Student: The target is the bacterial plasmid maintenance system killer protein: MIRTIKHTGLKRLFERDETKGLPADKIKRIKAILFALETATSPEQLNLFPGARVHPLKGDLKGYWSASVSGNWRIIFRYDEGDVYDVDLVDYH

The starting nanobody is: EVQLVESGGGVVQPGGSLRLSCAASGFTSNNYFMYWYRQAAGIERELIASISYTGPTFYVDSVKGRFTISRDNSENTMYLQMNSLRAEDTGLYYCAARDLAHISDGQRVYWGQGTLVTVSS

Modelled complex:
């Protein structure tokens, strides 16, 4: 289950279905990823989405996982025994 | 307070169908996720399907193509249509719901009492 969300726009979307602060053309996929994170028993389950390319991160983000939204947009999160923490939306370019 | 009540369980032959219902009450909005779990004897309760407020669904591989989760927000009711039932589908089926309001405030998961499904020849 998702326990904490860092990104204000993602939190608003997940809690209240409000789209403010998010890329309008990516809302559908962002919702699908958030729903999958809520129900996932492992980070690799998000690889059911085409092009998600779920993988652990290194360096300053060690302990995080990444799932691709589209282009350089990614949802990153920490995973611990069925729970998801610190969900964030980032644009890597 | 929030209550979940399952119904529709019973005894059915292999290949048969059942439709489970979960009536929810006490929520102040539709912004909650709903889940079906099942528990076979001697096994931990397992997630089998879920549905968001906005319609996206999830199924574990063992039920994909056989089970359909649906939700009627006007009735505050979730359904599980179970087709092509197998002996391994036997167990207690639980409805669960998670209120998403104020996720950082220690959200609750609410559970129903369970409805028994027995698939036997």
């Amino acid at each position: 289950m998702i326990r904490t969300i860092k990104h204000t726009g993602l939190k608003r979307l997940f809690e209240r279905d409000e789209t403010k602060g998010l890329p309008a053309d990516k809302i559908k996929r962002i919702k699908a990823i958030l729903f999958a994170l809520e129900t996932a028993t492992s980070p690799e389950q998000l690889n059911l989405f085409p092009g998600a390319r779920v993988h652990p991160l290194k360096g300053d983000l060690k302990g995080y996982w990444s799932a691709s939204v589209s282009g350089n947009w990614r949802i990153i999160f920490r995973y611990d025994e069925g729970d998801v923490y610190d969900v964030d939306l980032v644009d890597y370019h | 307070e929030v209550q979940l009540v399952e119904s529709g369980g019973g005894v059915v032959q292999p290949g048969g169908s059942l439709r489970l219902s979960c009536a929810a009450s006490g929520f102040t909005s539709n912004n909650y996720f709903m889940y079906w779990y099942r528990q076979a004897a001697g096994i931990e309760r397992e997630l089998i399907a879920s549905i968001s407020y906005t319609g996206p669904t999830f199924y574990v591989d063992s039920v994909k193509g056989r089970f359909t989760i649906s939700r009627d927000n006007s009735e505050n009711t979730m359904y599980l249509q179970m087709n092509s039932l197998r002996a391994e589908d036997t167990g207690l089926y639980y409805c669960a719901a998670r209120d998403l309001a104020h996720i950082s405030d220690g959200q609750r998961v609410y559970w129903g009492q369970g409805t028994l499904v027995t698939v036997s020849s």

Tutor: Every structure and every effect on binding here comes from computation, not experiment.

Student: Binder R98, in CDR3, forms a salt bridge with target E38, hydrogen-bonds to the I2 backbone, rests against M1 and lies near the like-charged R3. Does R98->Y make a better, worse or equivalent binder?

Tutor: A worse one, by prediction. The candidate has no reliable pose, so its contacts are unknown, but a neutral tyrosine cannot keep the salt bridge, which may explain the drop.

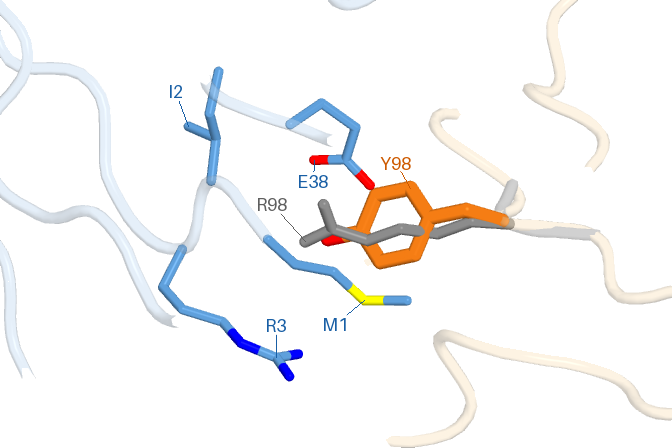
R98->Y laid onto the earlier pose, with the old side chain gray, the new one orange and target M1, I2, R3 and E38 blue. Only one of the repeated predictions is pictured each time, with dashes for its possible hydrogen bonds; only those that persist from model to model count as bonds in the text.

Student: Binder N31, in CDR1, hydrogen-bonds to the backbone of target E15. How does N31->D affect the favorability of binding?

Tutor: It is predicted to go down, and no dependable pose emerges. Aspartate lacks asparagine's hydrogen-bond donor, and its negative charge probably sits badly beside the target's glutamate.

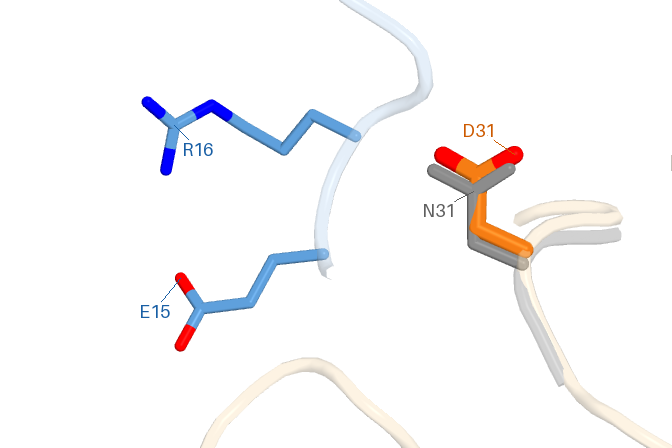
N31->D with target E15 and R16.

Student: Binder S104, in CDR3, only grazes target K11 and E15. Is binding up, down or flat after S104->H?

Tutor: Flat, as modelled. The histidine lies against target T4, and binder Y53 gains a hydrogen bond to the target's F14 backbone. These additions seem to bring little, so the mutation is not kept.

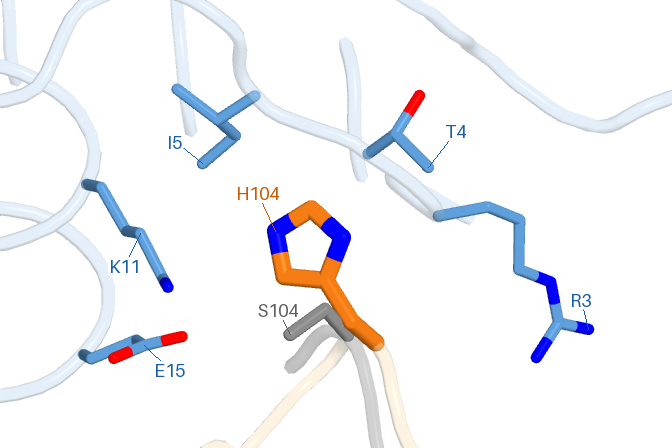
S104->H with target R3, T4, I5, K11 and E15.

Student: Back to binder R98, the partner of target M1, I2 and E38. Is the binder weaker or stronger with R98->I?

Tutor: Weaker, the prediction says, with no trustworthy placement. Isoleucine is short and nonpolar, so it presumably replaces neither the arginine's reach nor its polar bonds.

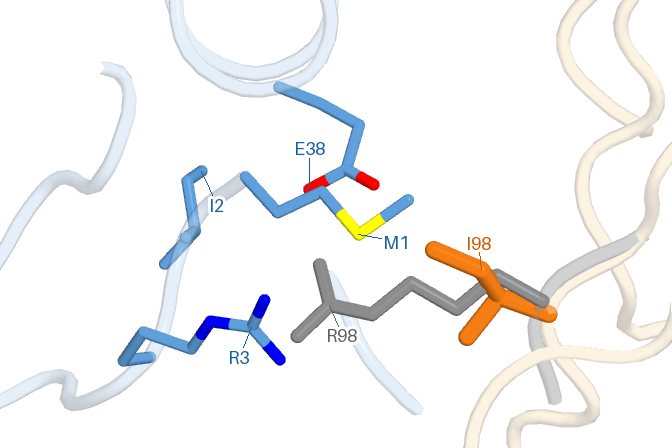
R98->I laid onto the earlier pose, with target M1, I2, R3 and E38.

Student: Binder I51, in CDR2, has no consistent contact with the target. Is I51->N better, worse or equivalent?

Tutor: Equivalent in predicted binding. Asparagine makes no lasting contact either, which is probably why so little changes. The starting sequence remains the best design so far.

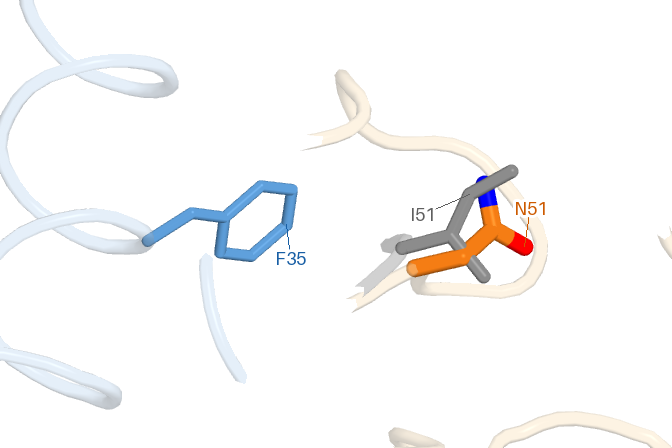
I51->N with target F35.

Student: Binder N31 bonds to the target's E15 backbone, and binder R98 pairs with target E38. What does N31->D + R98->I do to the favorability of binding?

Tutor: It goes down in the calculation, leaving the pose uncertain. Each mutation is unfavorable alone, and neither appears to rescue the other.

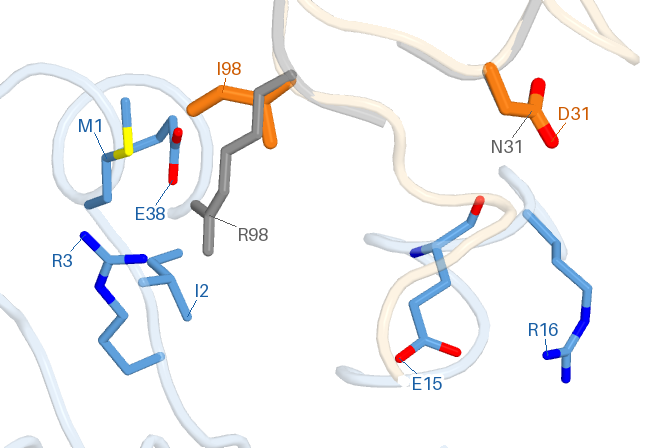
N31->D + R98->I laid onto the earlier pose, with target M1, I2, E15 and E38.

Student: Binder L100, in CDR3, leans on target F14, next to the E15 that binder N31 holds. Up, down or flat after N31->Q + L100->Y?

Tutor: Down, by prediction, and without a convincing pose. Both new side chains are larger and might crowd this patch, but their effects cannot be separated.

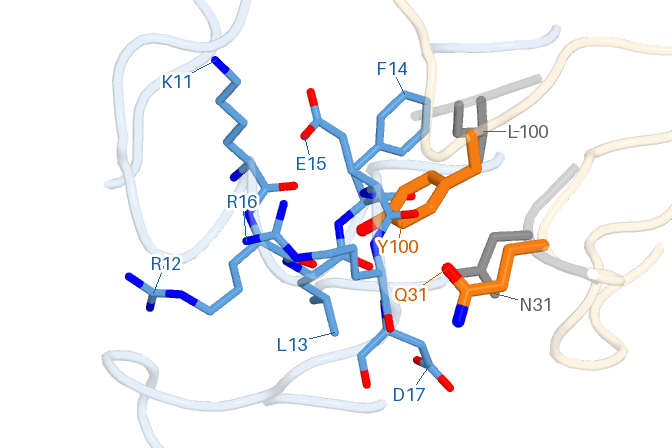
N31->Q + L100->Y laid onto the earlier pose, with target residues K11 through D17.

Student: Binder S52, in CDR2, touches target F35, while binder N31 has its bond to target E15. Weaker or stronger with N31->K + S52->Y?

Tutor: Neither, as computed. K31 loses the hydrogen bond and just brushes target R16, Y52 stays against target F35, and binder Y35 picks up target T39. Both mutations may be tolerated, or a gain may offset a loss. Neither is kept.

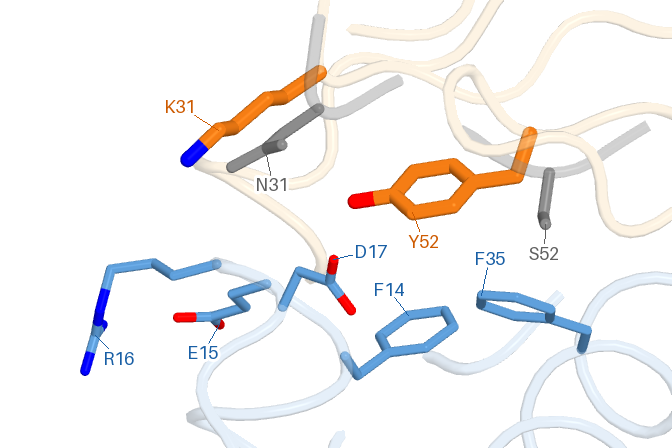
N31->K + S52->Y with target E15, R16 and F35.

Student: With binder S52 on target F35 and binder R98 bridging to target E38, is S52->Y + R98->L better, worse or equivalent?

Tutor: Predicted to be worse, with no reliable pose to inspect. Losing the arginine is the likelier cause, given the earlier single mutations there, although leucine is not tested alone.

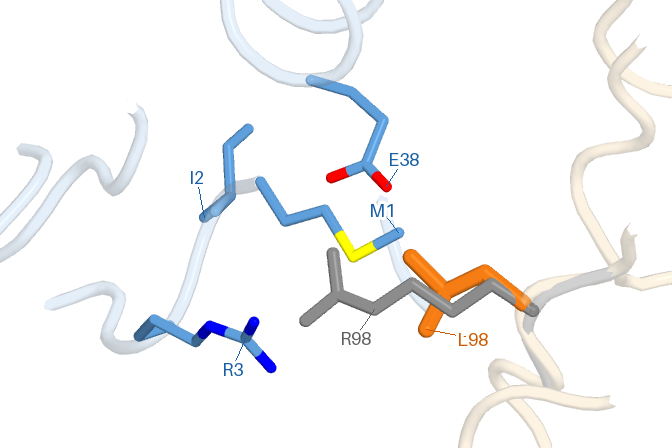
R98->L laid onto the earlier pose, with target M1, I2, R3 and E38.

Student: Binder I103, in CDR3, nestles among target I2, I5, F14 and E15, and its backbone hydrogen-bonds to E15. How does favorability respond to I103->L?

Tutor: It goes up in the prediction, making this the best design so far. Leucine keeps the packing with target I5, F14 and E15, though this model lacks the I2 contact and the hydrogen bond. Elsewhere, binder Y53 gains hydrogen bonds to the target backbone at F14, E15 and R16. Leucine's different branching may let the whole nanobody settle more comfortably.

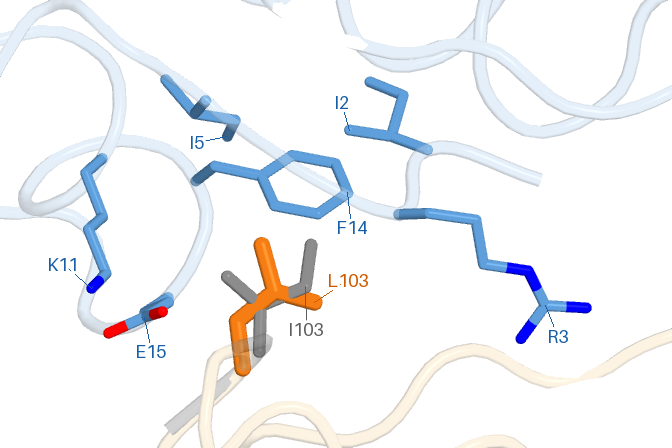
I103->L with target I2, I5, F14 and E15.

Student: Binder T54, in CDR2, rests on target D17. Is binding up, down or flat after T54->W?

Tutor: Up, by a large predicted margin, so the mutation joins L103 in the best design so far. Tryptophan contacts target L13, F14, D17, K31 and L34, and hydrogen-bonds to D17 and the L13 backbone. Binder Y53 trades its backbone partner at target E15 for L13, and binder Q107 bonds to the target's R3 backbone. The broad ring probably fills a space between two helices that threonine cannot span.

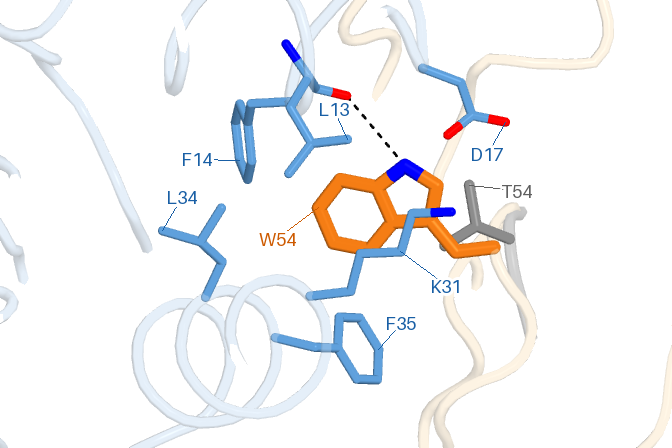
T54->W with target L13, F14, D17, K31 and L34.

Student: In CDR3, binder L100 meets target F14, and binder A101 hardly reaches target E15. Weaker or stronger with L100->V + A101->V?

Tutor: Neither, by prediction, so the pair is not carried forward. The valines make much the same contacts, and binder L103 adds target R3 and T4. A smaller hydrophobic residue seems adequate at position 100.

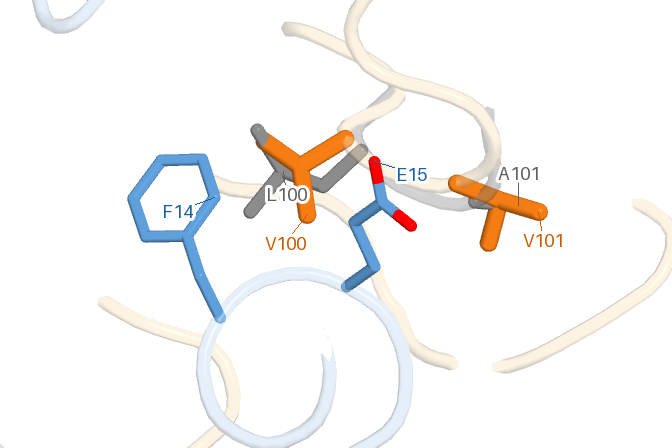
L100->V + A101->V with target F14 and E15.

Student: Binder F33, in CDR1, lies against target F14, F35 and E38, and binder W54 covers the patch around target L13 and L34. Is F33->R + W54->K better, worse or equivalent?

Tutor: Far worse in the prediction, with no credible pose. Replacing two aromatic rings with positive charges probably spoils the packing on a largely hydrophobic surface, though each mutation's share is unknown.

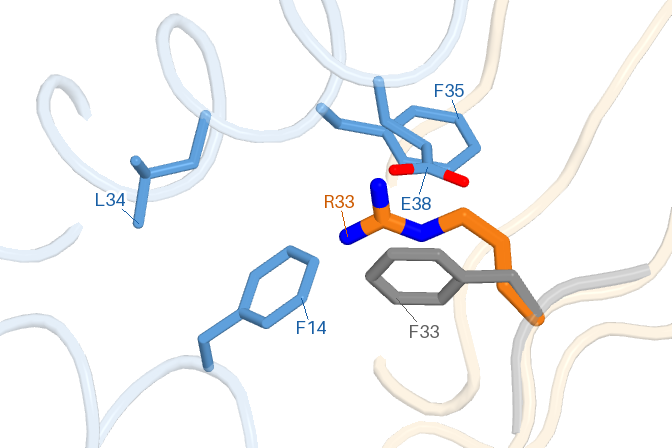
F33->R laid onto the earlier pose, with target F14, L34, F35 and E38.

Student: Binder F58, in CDR2, touches target T39, and binder L100 touches target F14. How does F58->R + L100->V affect favorability?

Tutor: It is computed to go up, and both mutations enter the best design so far. R58 runs along target F35 and A36 and hydrogen-bonds to T39, while V100 keeps target F14. Arginine's long stem and polar tip may suit that mixed helical surface. The new contacts are the arginine's, but no candidate isolates its effect.

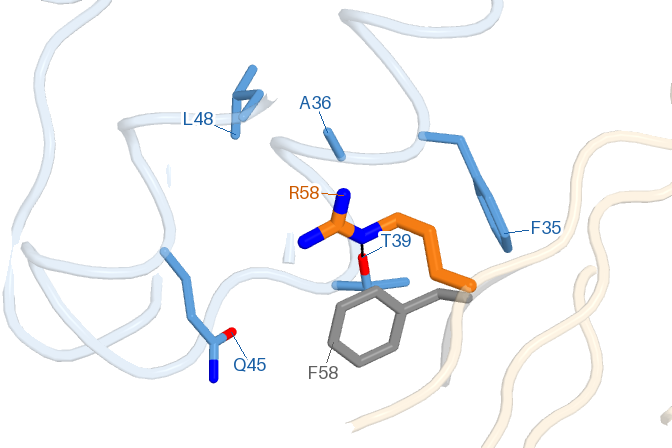
F58->R with target F35, A36, T39, Q45 and L48.

Student: Binder F33 spans target F14, F35 and E38. Up, down or flat after F33->V?

Tutor: Down, as modelled. Valine reaches only target F35, and binder W54 loses its hydrogen bond to the target's L13 backbone. Being hydrophobic is apparently not enough here without the ring's size.

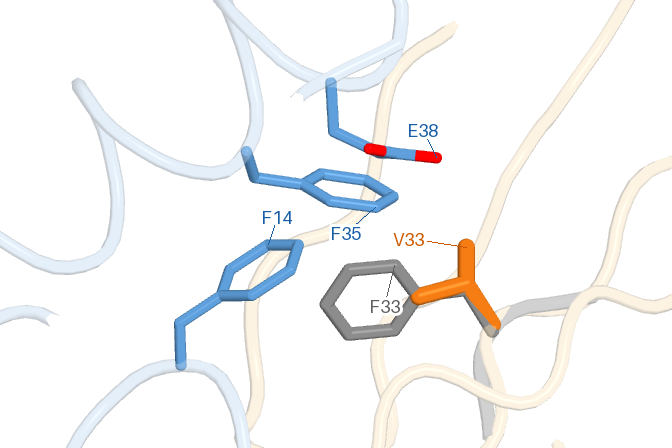
F33->V with target F14, F35 and E38.

Student: Binder S52 sits against target F35. Weaker or stronger with S52->D?

Tutor: Much weaker, by prediction. Aspartate still touches target F35, and binder Y35 and Q107 even add packing with target E38 and R3, respectively. The contacts alone don't explain the drop, but burying a negative charge against a nonpolar ring is probably costly.

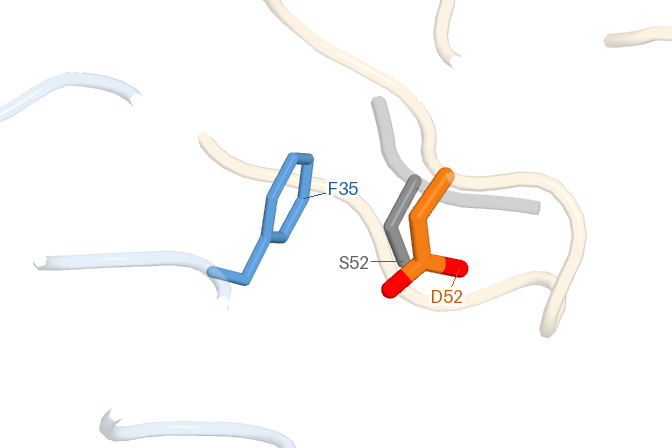
S52->D with target F35.

Student: Binder S50, in CDR2, also meets target F35, and binder V100 rests on target F14. Is S50->T + V100->K better, worse or equivalent?

Tutor: Far worse, as computed. Yet T50 adds target T39, K100 keeps target F14 and forms a salt bridge with E38, and binder W54 gains a hydrogen bond to target D17. These gains don't account for the result. Stripping water from lysine near binder R98 may be costly, or threonine may crowd its site.

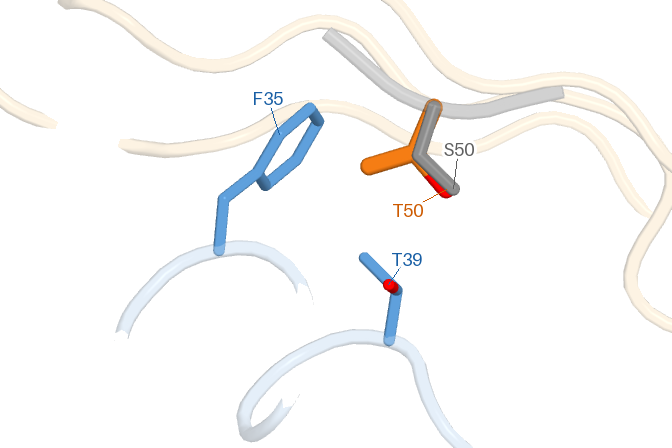
S50->T with target F35 and T39.

Student: Binder R98 still engages target M1, the I2 backbone and E38. What happens to favorability with R98->Q?

Tutor: It is predicted to go down. Glutamine keeps target M1 and hydrogen-bonds to E38, but gives up the salt bridge and the I2 bond. Binder Q107 now bonds to that backbone, binder P56 touches target A32, and binder Y35 loses target M1. Even a polar substitute falls short, suggesting that the positive charge matters.

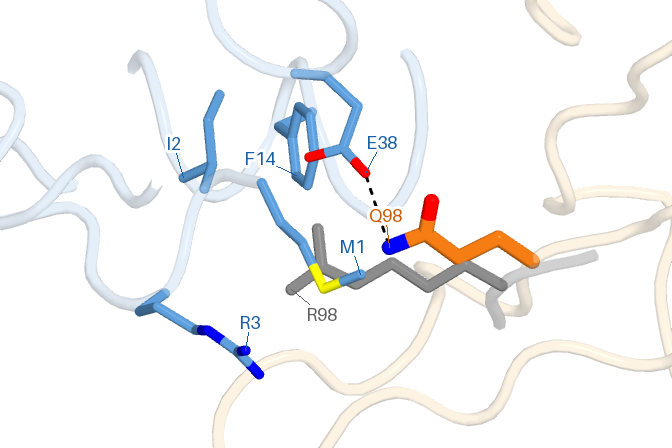
R98->Q with target M1, I2, R3, F14 and E38.

Student: Which design is best overall?

Tutor: The one carrying T54->W + F58->R + L100->V + I103->L, which has a confidently modelled interface and is predicted to bind far better than the start: EVQLVESGGGVVQPGGSLRLSCAASGFTSNNYFMYWYRQAAGIERELIASISYWGPTRYVDSVKGRFTISRDNSENTMYLQMNSLRAEDTGLYYCAARDVAHLSDGQRVYWGQGTLVTVSS

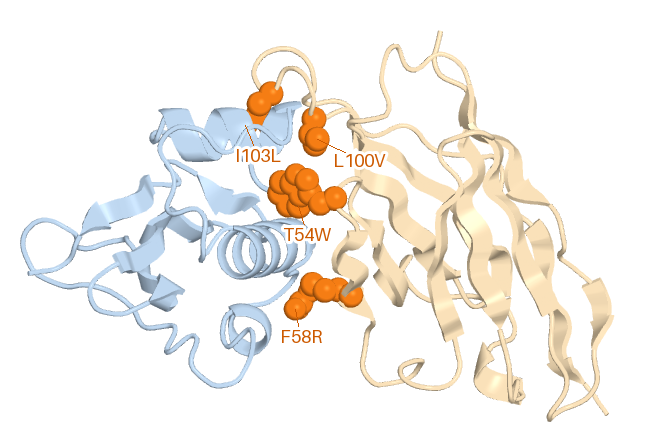
The whole final complex, with the target pale blue, the binder pale orange and the side chains that differ from the start as orange spheres.

Student: What does this target want from a binder?

Tutor: The predictions favor hydrophobic cover over target F14, F35 and their neighbors. On the binder, that means an aromatic ring at 33, tryptophan at 54, leucine at 103 and a modest nonpolar side chain, leucine or valine, at 100.

Around that core they favor well-placed polar groups. Binder R98 and Y35 engage target E38, binder N31 and Y53 bond to the target backbone between L13 and D17, and binder R58, introduced together with V100, reaches target T39.

They disfavor replacing binder R98, shrinking its F33, or placing aspartate at 31 or especially 52. Candidates that put positive charge into the core, at 33 and 54 or at 100, also fare much worse, though that evidence comes only from paired mutations.